Interviewer: A leucine sits on a loop at this site, near a proline on another loop. The target is the cell wall-active antibiotics response LiaF-like C-terminal domain-containing protein of a Chloroflexota bacterium, possibly just one domain of it.

The target sequence is: MEVDIDSMAAGWDLDLRNVNVRRLSVEGAVVDLKIQLPISAGETQVDVAAGVANVELVVPGGVSANIEIDSPLGSTQVDPNRFVETQEGFRSIRYSETGHRVDIDVEALSANVTVN

The starting minibinder is: SQRVKDMAEFMTSVKRAGIRNKKEPDPAMGAELKRLVEETKQLLLGMTMDEFREVMRLVKAASN

The two are predicted to dock like this:
């Protein structure tokens, strides 16, 4: 299943925990986004392209996440017990390529990203 | 359009300079950046979705 969301200004609260989503794309000038990511969808790609955004990502236990953020005026908050900083963002401490995983790319001028 | 190009160049310049500014946590600079972000938000909201997509396309192309 692939989902495309396009709106110049909108808020979205997406509960994908029990949804088999392969790709989610969110575009908009001003975006307020909360995503509860799939628990057992295999691989999921999430792309967020925004001017200004607030993004909350909920990564279920047992799911590996790799998060890349290019948002020079924004901020990030992650749990350091679950995620480590990488050159381009954050990754789960016990990242596994053979389990369920999510790959997240956020591009914005200013995105405040929280990873729970 | 010219406003699309102007916005794309502005965002590109911020991306190149913004990495440096993130390393210098200055409260007065932080307040100015918040004002800039809000003004940019209003300018972007005045665009069509097609114009916004073109801005983001140009910004991505400039990163290569």
């Amino acid at each position: 299943m692939e989902v495309d969301i396009d709106s110049m200004a909108a808020g979205w609260d997406l509960d994908l925990r029990n949804v088999n989503v392969r790709r989610l794309s969110v575009e908009g000038a001003v975006v307020d986004l909360k995503i509860q990511l799939p628990i057992s969808a295999g691989e999921t790609q999430v792309d967020v392209a925004a001017g200004v955004a607030n993004v909350e990502l909920v990564v279920p236990g047992g799911v590996s996440a790799n998060i890349e953020i290019d948002s020079p005026l924004g901020s990030t908050q992650v749990d350091p017990n679950r995620f480590v900083e990488t050159q381009e963002g954050f990754r789960s401490i016990r990242y596994s390529e053979t389990g369920h995983r999510v790959d997240i790319d956020v591009e914005a001028l200013s995105a405040n990203v929280t990873v729970n | 359009s010219q406003r699309v190009k102007d916005m794309a160049e502005f965002m590109t310049s911020v991306k190149r300079a913004g990495i440096r500014n993130k390393k210098e946590p200055d409260p007065a600079m932080g307040a100015e950046l918040k004002r800039l972000v809000e003004e940019t938000k209003q300018l972007l909201l005045g665009m069509t979705m097609d114009e916004f997509r073109e801005v983001m396309r140009l910004v991505k192309a400039a990163s290569n």

How do they meet?

Designer: Three binder helices lie against the target's strands and loops, including that leucine, L109, and that proline, P72. Every structure and outcome here comes from computation, with nothing measured.

Interviewer: The opening round is S13A, in the binder's first helix, where the serine has no lasting target contact. What happens?

Designer: It is predicted to bind more tightly and becomes the parent sequence. Alanine makes no lasting contact either, but binder K22 gains a hydrogen bond to the backbone of target P72. Alanine favors helices, so the benefit may be indirect.

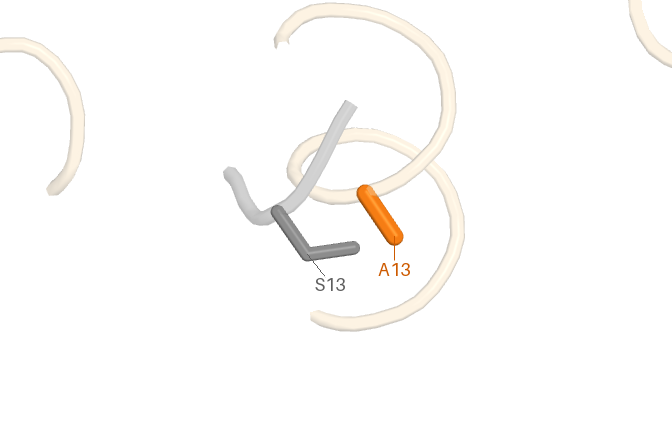
S13A, with the old binder overlaid on the new pose and no target residue near enough to draw; close-ups show old side chains gray, new ones orange and target residues blue. Dashes in these pictures mark polar contacts in a single prediction; the text counts only contacts that most of the models share.

Interviewer: M47L changes a binder loop residue that grazes target M8.

Designer: Predicted binding is about the same, so the parent stays. Leucine also only grazes M8, suggesting that either hydrophobic residue serves at this edge.

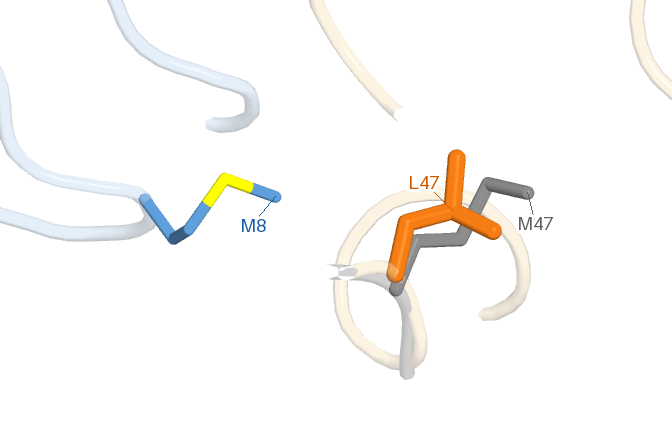
M47L beside target M8.

Interviewer: What about K22H? That first-helix lysine rests on target P72 and hydrogen-bonds to its backbone.

Designer: The variant is predicted to bind far more weakly. Histidine only brushes P72 and G74, and the bond is gone. Lysine's long, flexible chain probably delivers a donor where the shorter ring cannot.

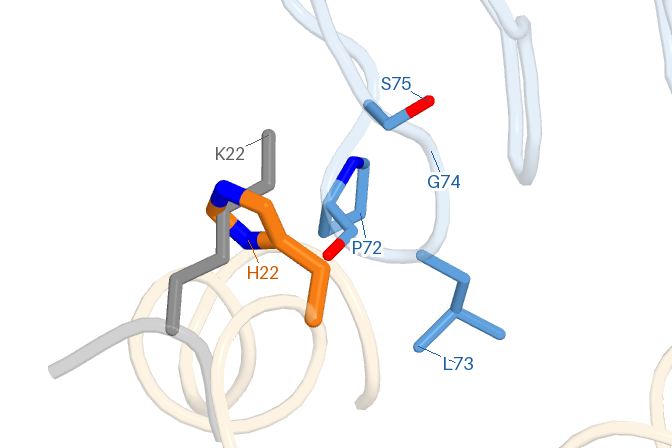
K22H, with the old binder overlaid on the new pose, near target P72, L73, G74 and S75.

Interviewer: I19L, in the same helix, replaces another residue resting on P72.

Designer: This one is predicted to bind more weakly. Leucine hardly reaches the proline. The two side chains are the same size, so isoleucine's branching likely fits the ring better.

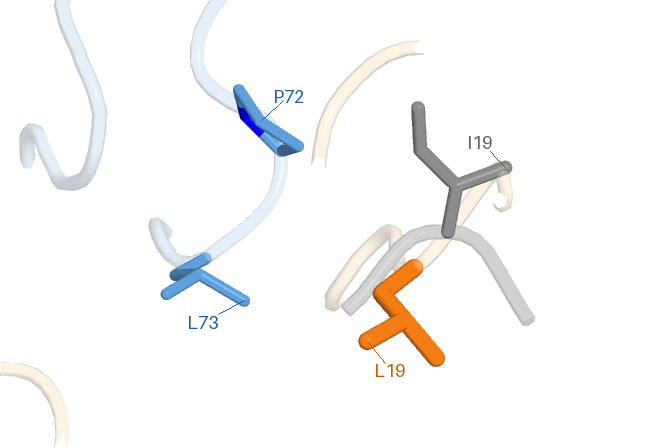
I19L beside target P72 and L73.

Interviewer: In the second helix, binder L44 touches target A29. How does L44V fare?

Designer: It is expected to bind more weakly. Valine still touches A29, while binder F52 gains target G51 and binder V14 loses target L109. Branching close to the backbone may disturb how the helices settle.

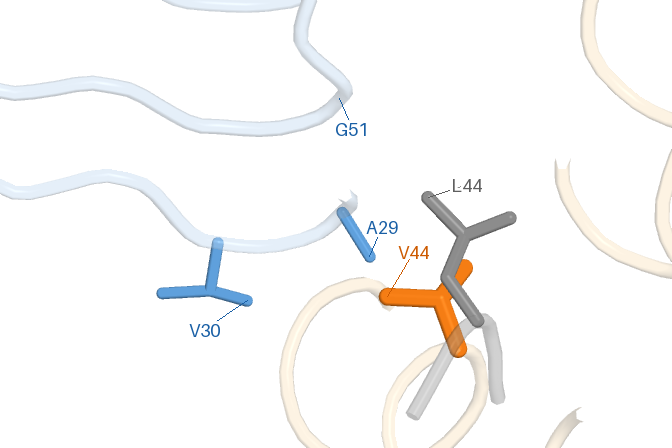
L44V among target A29, V30 and G51.

Interviewer: K22G comes with K60T. K22 bonds to the P72 backbone, and K60, in the third helix, forms a salt bridge with target E107.

Designer: Together they are predicted to bind more weakly. Glycine has no lasting contact, and threonine trades the salt bridge for a hydrogen bond to E107. Either loss could be responsible.

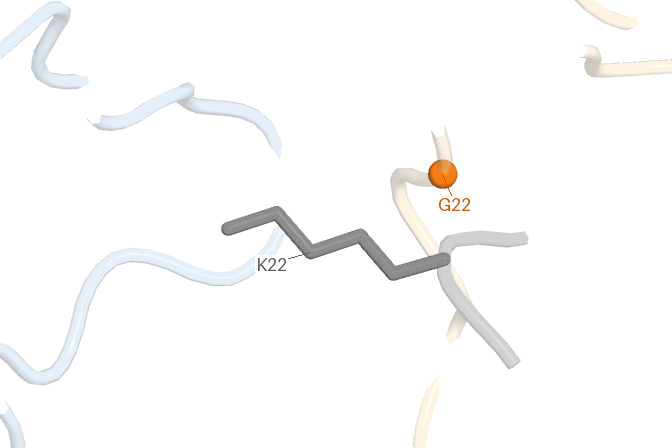
K22G, with the old binder overlaid on the new pose and no target residue near enough to draw.

Interviewer: K41R keeps the charge of a second-helix lysine that lies across target V30 and V52.

Designer: The prediction is that it binds more weakly. Arginine keeps V30 but loses V52. Lysine's hydrocarbon stem presumably covers both valines better than a chain ending in a broad, polar group.

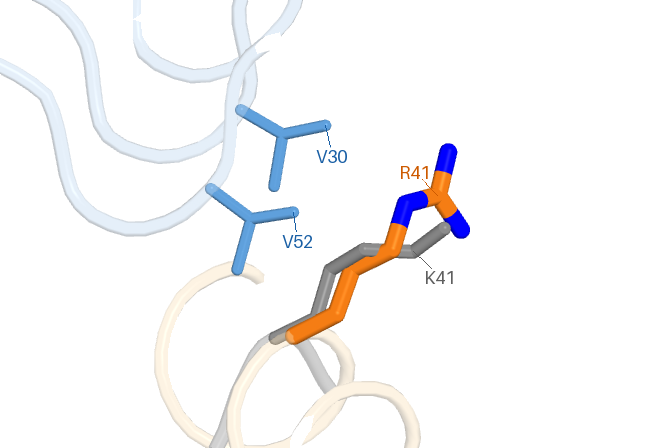
K41R beside target V30 and V52.

Interviewer: And L44I, again at the leucine touching A29?

Designer: It is predicted to bind more weakly, even though isoleucine touches both A29 and G51. Like valine, it branches next to the backbone, so shape may matter more here than an added contact.

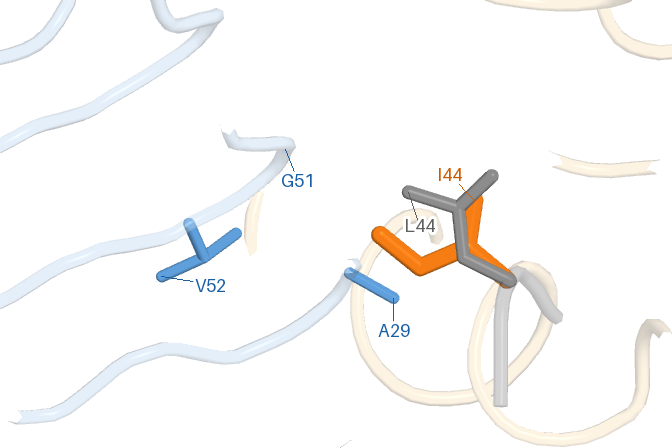
L44I among target A29, G51 and V52.

Interviewer: E24N alters a binder loop glutamate with no lasting target contact.

Designer: The design is predicted to bind far more tightly and is the new parent sequence. Asparagine makes no lasting contact either, so the contacts don't explain the gain. Removing a negative charge near an acidic target might help, as might a change in loop shape.

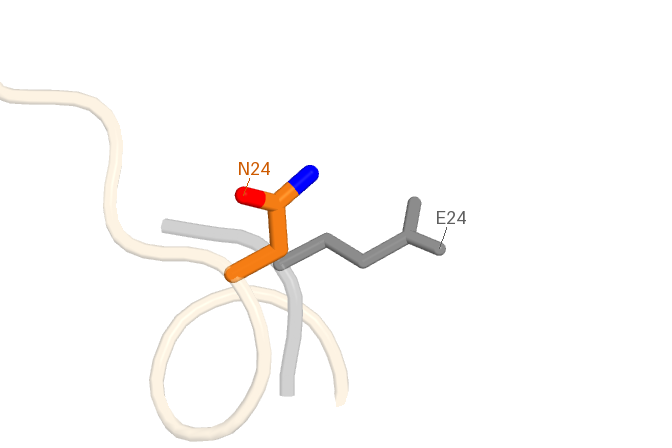
E24N, with no target residue near enough to draw.

Interviewer: V14I and K15A come together in the first helix. V14 skims target L73 and L109, while K15 leans on P72.

Designer: The pair is predicted to bind more tightly, and both swaps carry forward. I14 now sits against L109, A15 keeps the P72 contact, and binder K22 adds a bond to the target's S71 backbone. The helix may seat more closely, though this round cannot divide the credit.

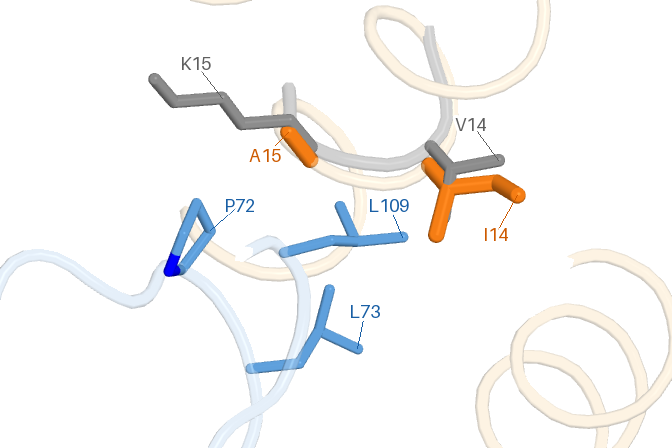
V14I and K15A near target P72, L73 and L109.

Interviewer: Now K22Y with R53N. K22 bonds to the S71 and P72 backbones, and third-helix R53 forms salt bridges with target D6 and E27.

Designer: That combination is predicted to bind far more weakly. Tyrosine finds no lasting contact, and asparagine only grazes E27. Two polar anchors vanish at once, so neither swap takes the blame alone.

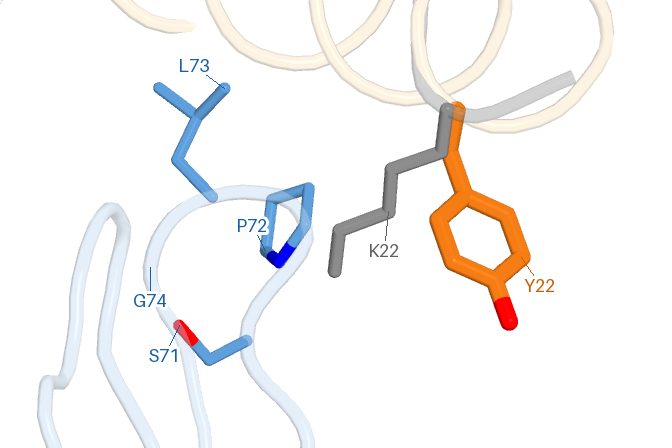
K22Y near target S71, P72, L73 and G74.

Interviewer: A15K puts lysine back where alanine touches P72.

Designer: With lysine restored, it is predicted to bind more weakly. P72 remains in contact, but K22 loses its bond to S71. So alanine contributes in its own right, perhaps by leaving the helix room to approach the loop.

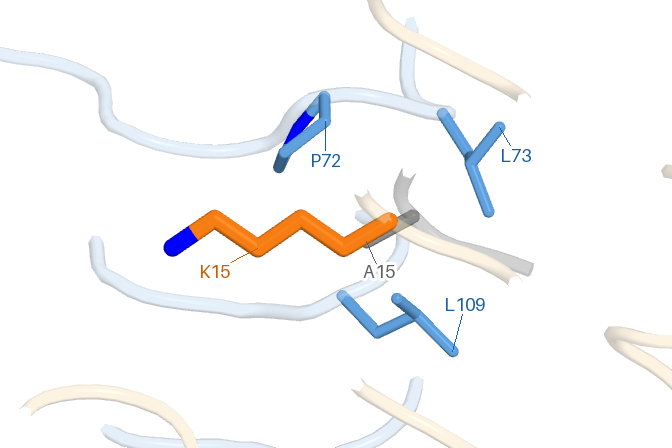
A15K near target P72, L73 and L109.

Interviewer: Binder F52, in the third helix, covers target M8, G28, A29, A50 and G51. What does F52I do?

Designer: The result is predicted to bind far more weakly. Isoleucine retains only M8 and A29. Glycines and alanines leave a shallow surface, which a flat aromatic ring probably covers better than a compact, branched chain.

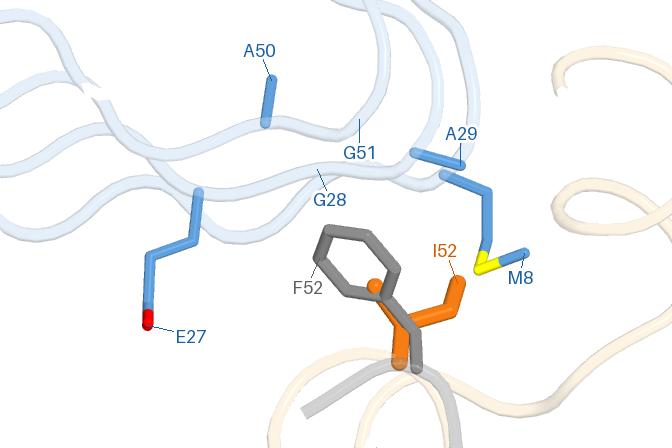
F52I among target M8, E27, G28, A29, A50 and G51.

Interviewer: M11K replaces the first-helix methionine lying against target L109.

Designer: It is predicted to bind far more weakly. No reliable arrangement of the complex emerges, so I can't describe new contacts. Placing a charge against that hydrophobic leucine is a plausible cause.

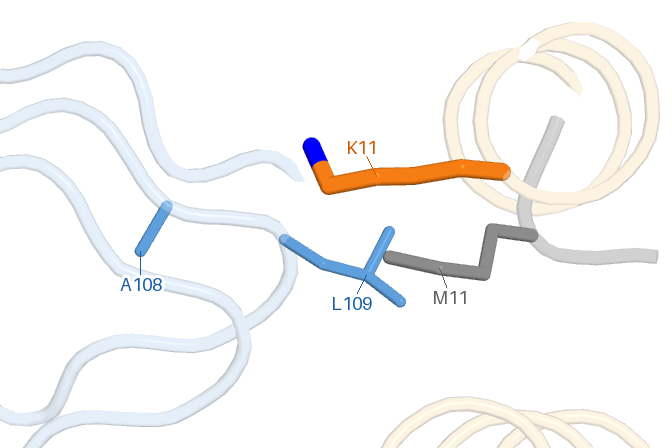
M11K near target A108 and L109.

Interviewer: A15F puts a ring where alanine meets P72.

Designer: This version is expected to bind more weakly. Phenylalanine reaches both P72 and L109, but K22 loses its bond to the P72 backbone. Both larger residues tried here cost K22 a bond, which suggests crowding.

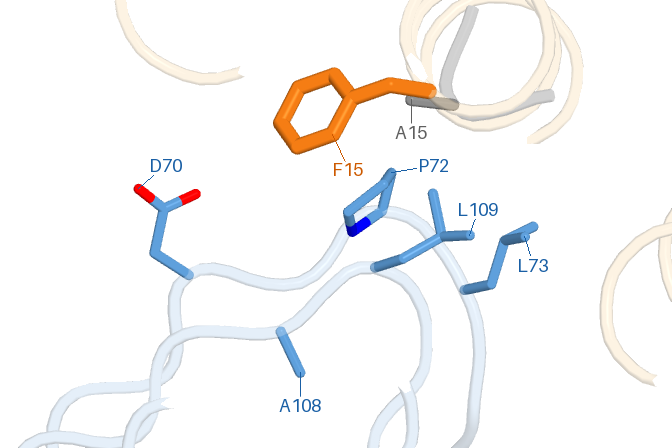
A15F among target D70, P72, L73, A108 and L109.

Interviewer: Take M47W with M56Y. Binder M47 grazes target M8, and third-helix M56 skims A50, G51 and L109.

Designer: They are predicted to bind far more weakly. Tryptophan still only grazes M8, while tyrosine touches target A49 and hydrogen-bonds to E107. Elsewhere, binder T40 loses L109, L45 loses M8 and M49 loses D6. Added bulk may displace the helices, but I can't say which ring matters.

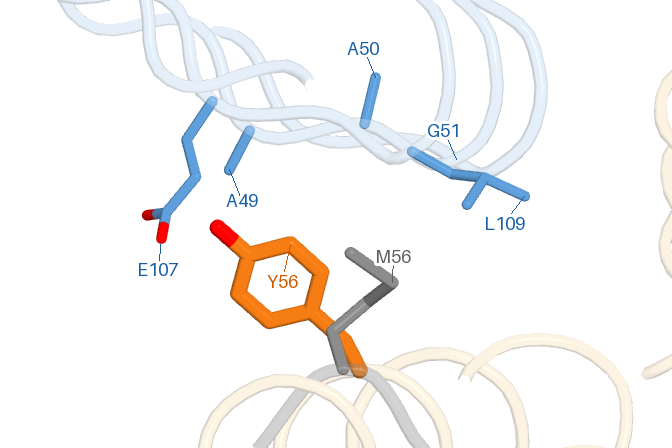
M56Y among target A49, A50, G51, E107 and L109.

Interviewer: R53D reverses the charge of the arginine bridging target D6 and E27.

Designer: It is predicted to bind more weakly. Both salt bridges disappear, and aspartate puts a negative charge close to E27, where repulsion is likely.

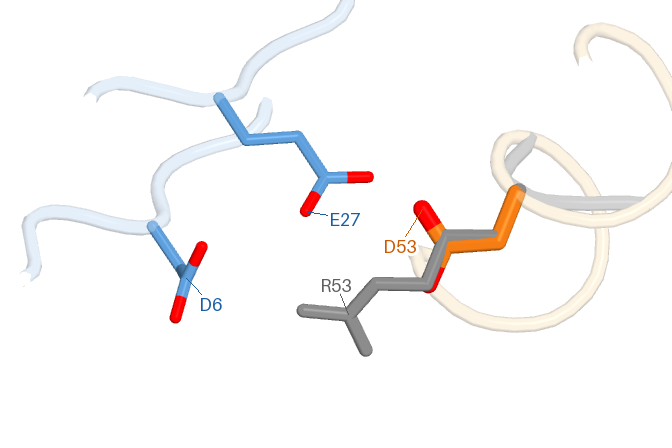
R53D beside target D6 and E27.

Interviewer: What if that same bridging arginine becomes neutral, with R53S?

Designer: This too is predicted to bind more weakly. Serine hydrogen-bonds to E27, but that apparently cannot replace two salt bridges. Avoiding repulsion seems insufficient without arginine's reach and positive charge.

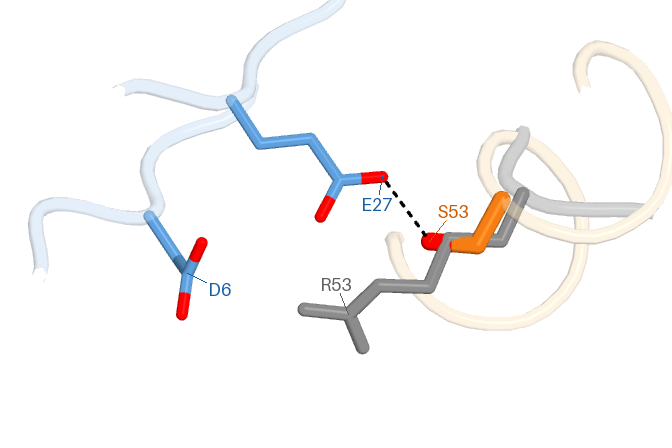
R53S beside target D6 and E27.

Interviewer: Which design comes out best overall?

Designer: The parent sequence carrying S13A, V14I, K15A and E24N. It is predicted to bind far more tightly than the start, with a confidently modelled interface.

Its sequence is: SQRVKDMAEFMTAIARAGIRNKKNPDPAMGAELKRLVEETKQLLLGMTMDEFREVMRLVKAASN

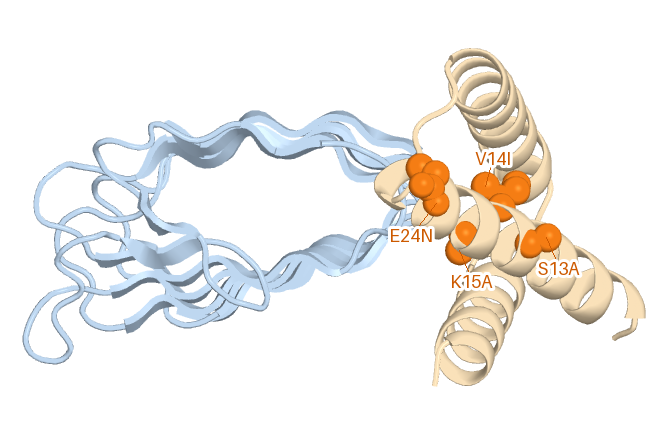
The final complex, with the target pale blue, the binder pale orange and side chains that differ from the start as orange spheres.

Interviewer: What does this target want from a binder?

Designer: The predictions favor hydrophobic cover with polar anchors at its edges. Binder M11 and I14 meet target L109, and F52 spreads its ring over the glycine and alanine patch. I19 and a small A15 sit against target P72, L44 suits A29, and K41's stem spans V30 and V52. For anchors, they favor K22 reaching the S71 and P72 backbones and R53 pairing with D6 and E27. K60 pairs with E107, though it is never changed alone. Away from the contacts, they favor alanine at binder position 13 and asparagine at 24.

On the binder, they argue against lysine at 11, bulk at 15, branching next to the backbone at 44, losing the ring at 52, shortening either anchor and installing large rings at 47 and 56 together. Even conservative swaps such as I19L and K41R weaken predicted binding, so side-chain shape deserves as much care as chemical class.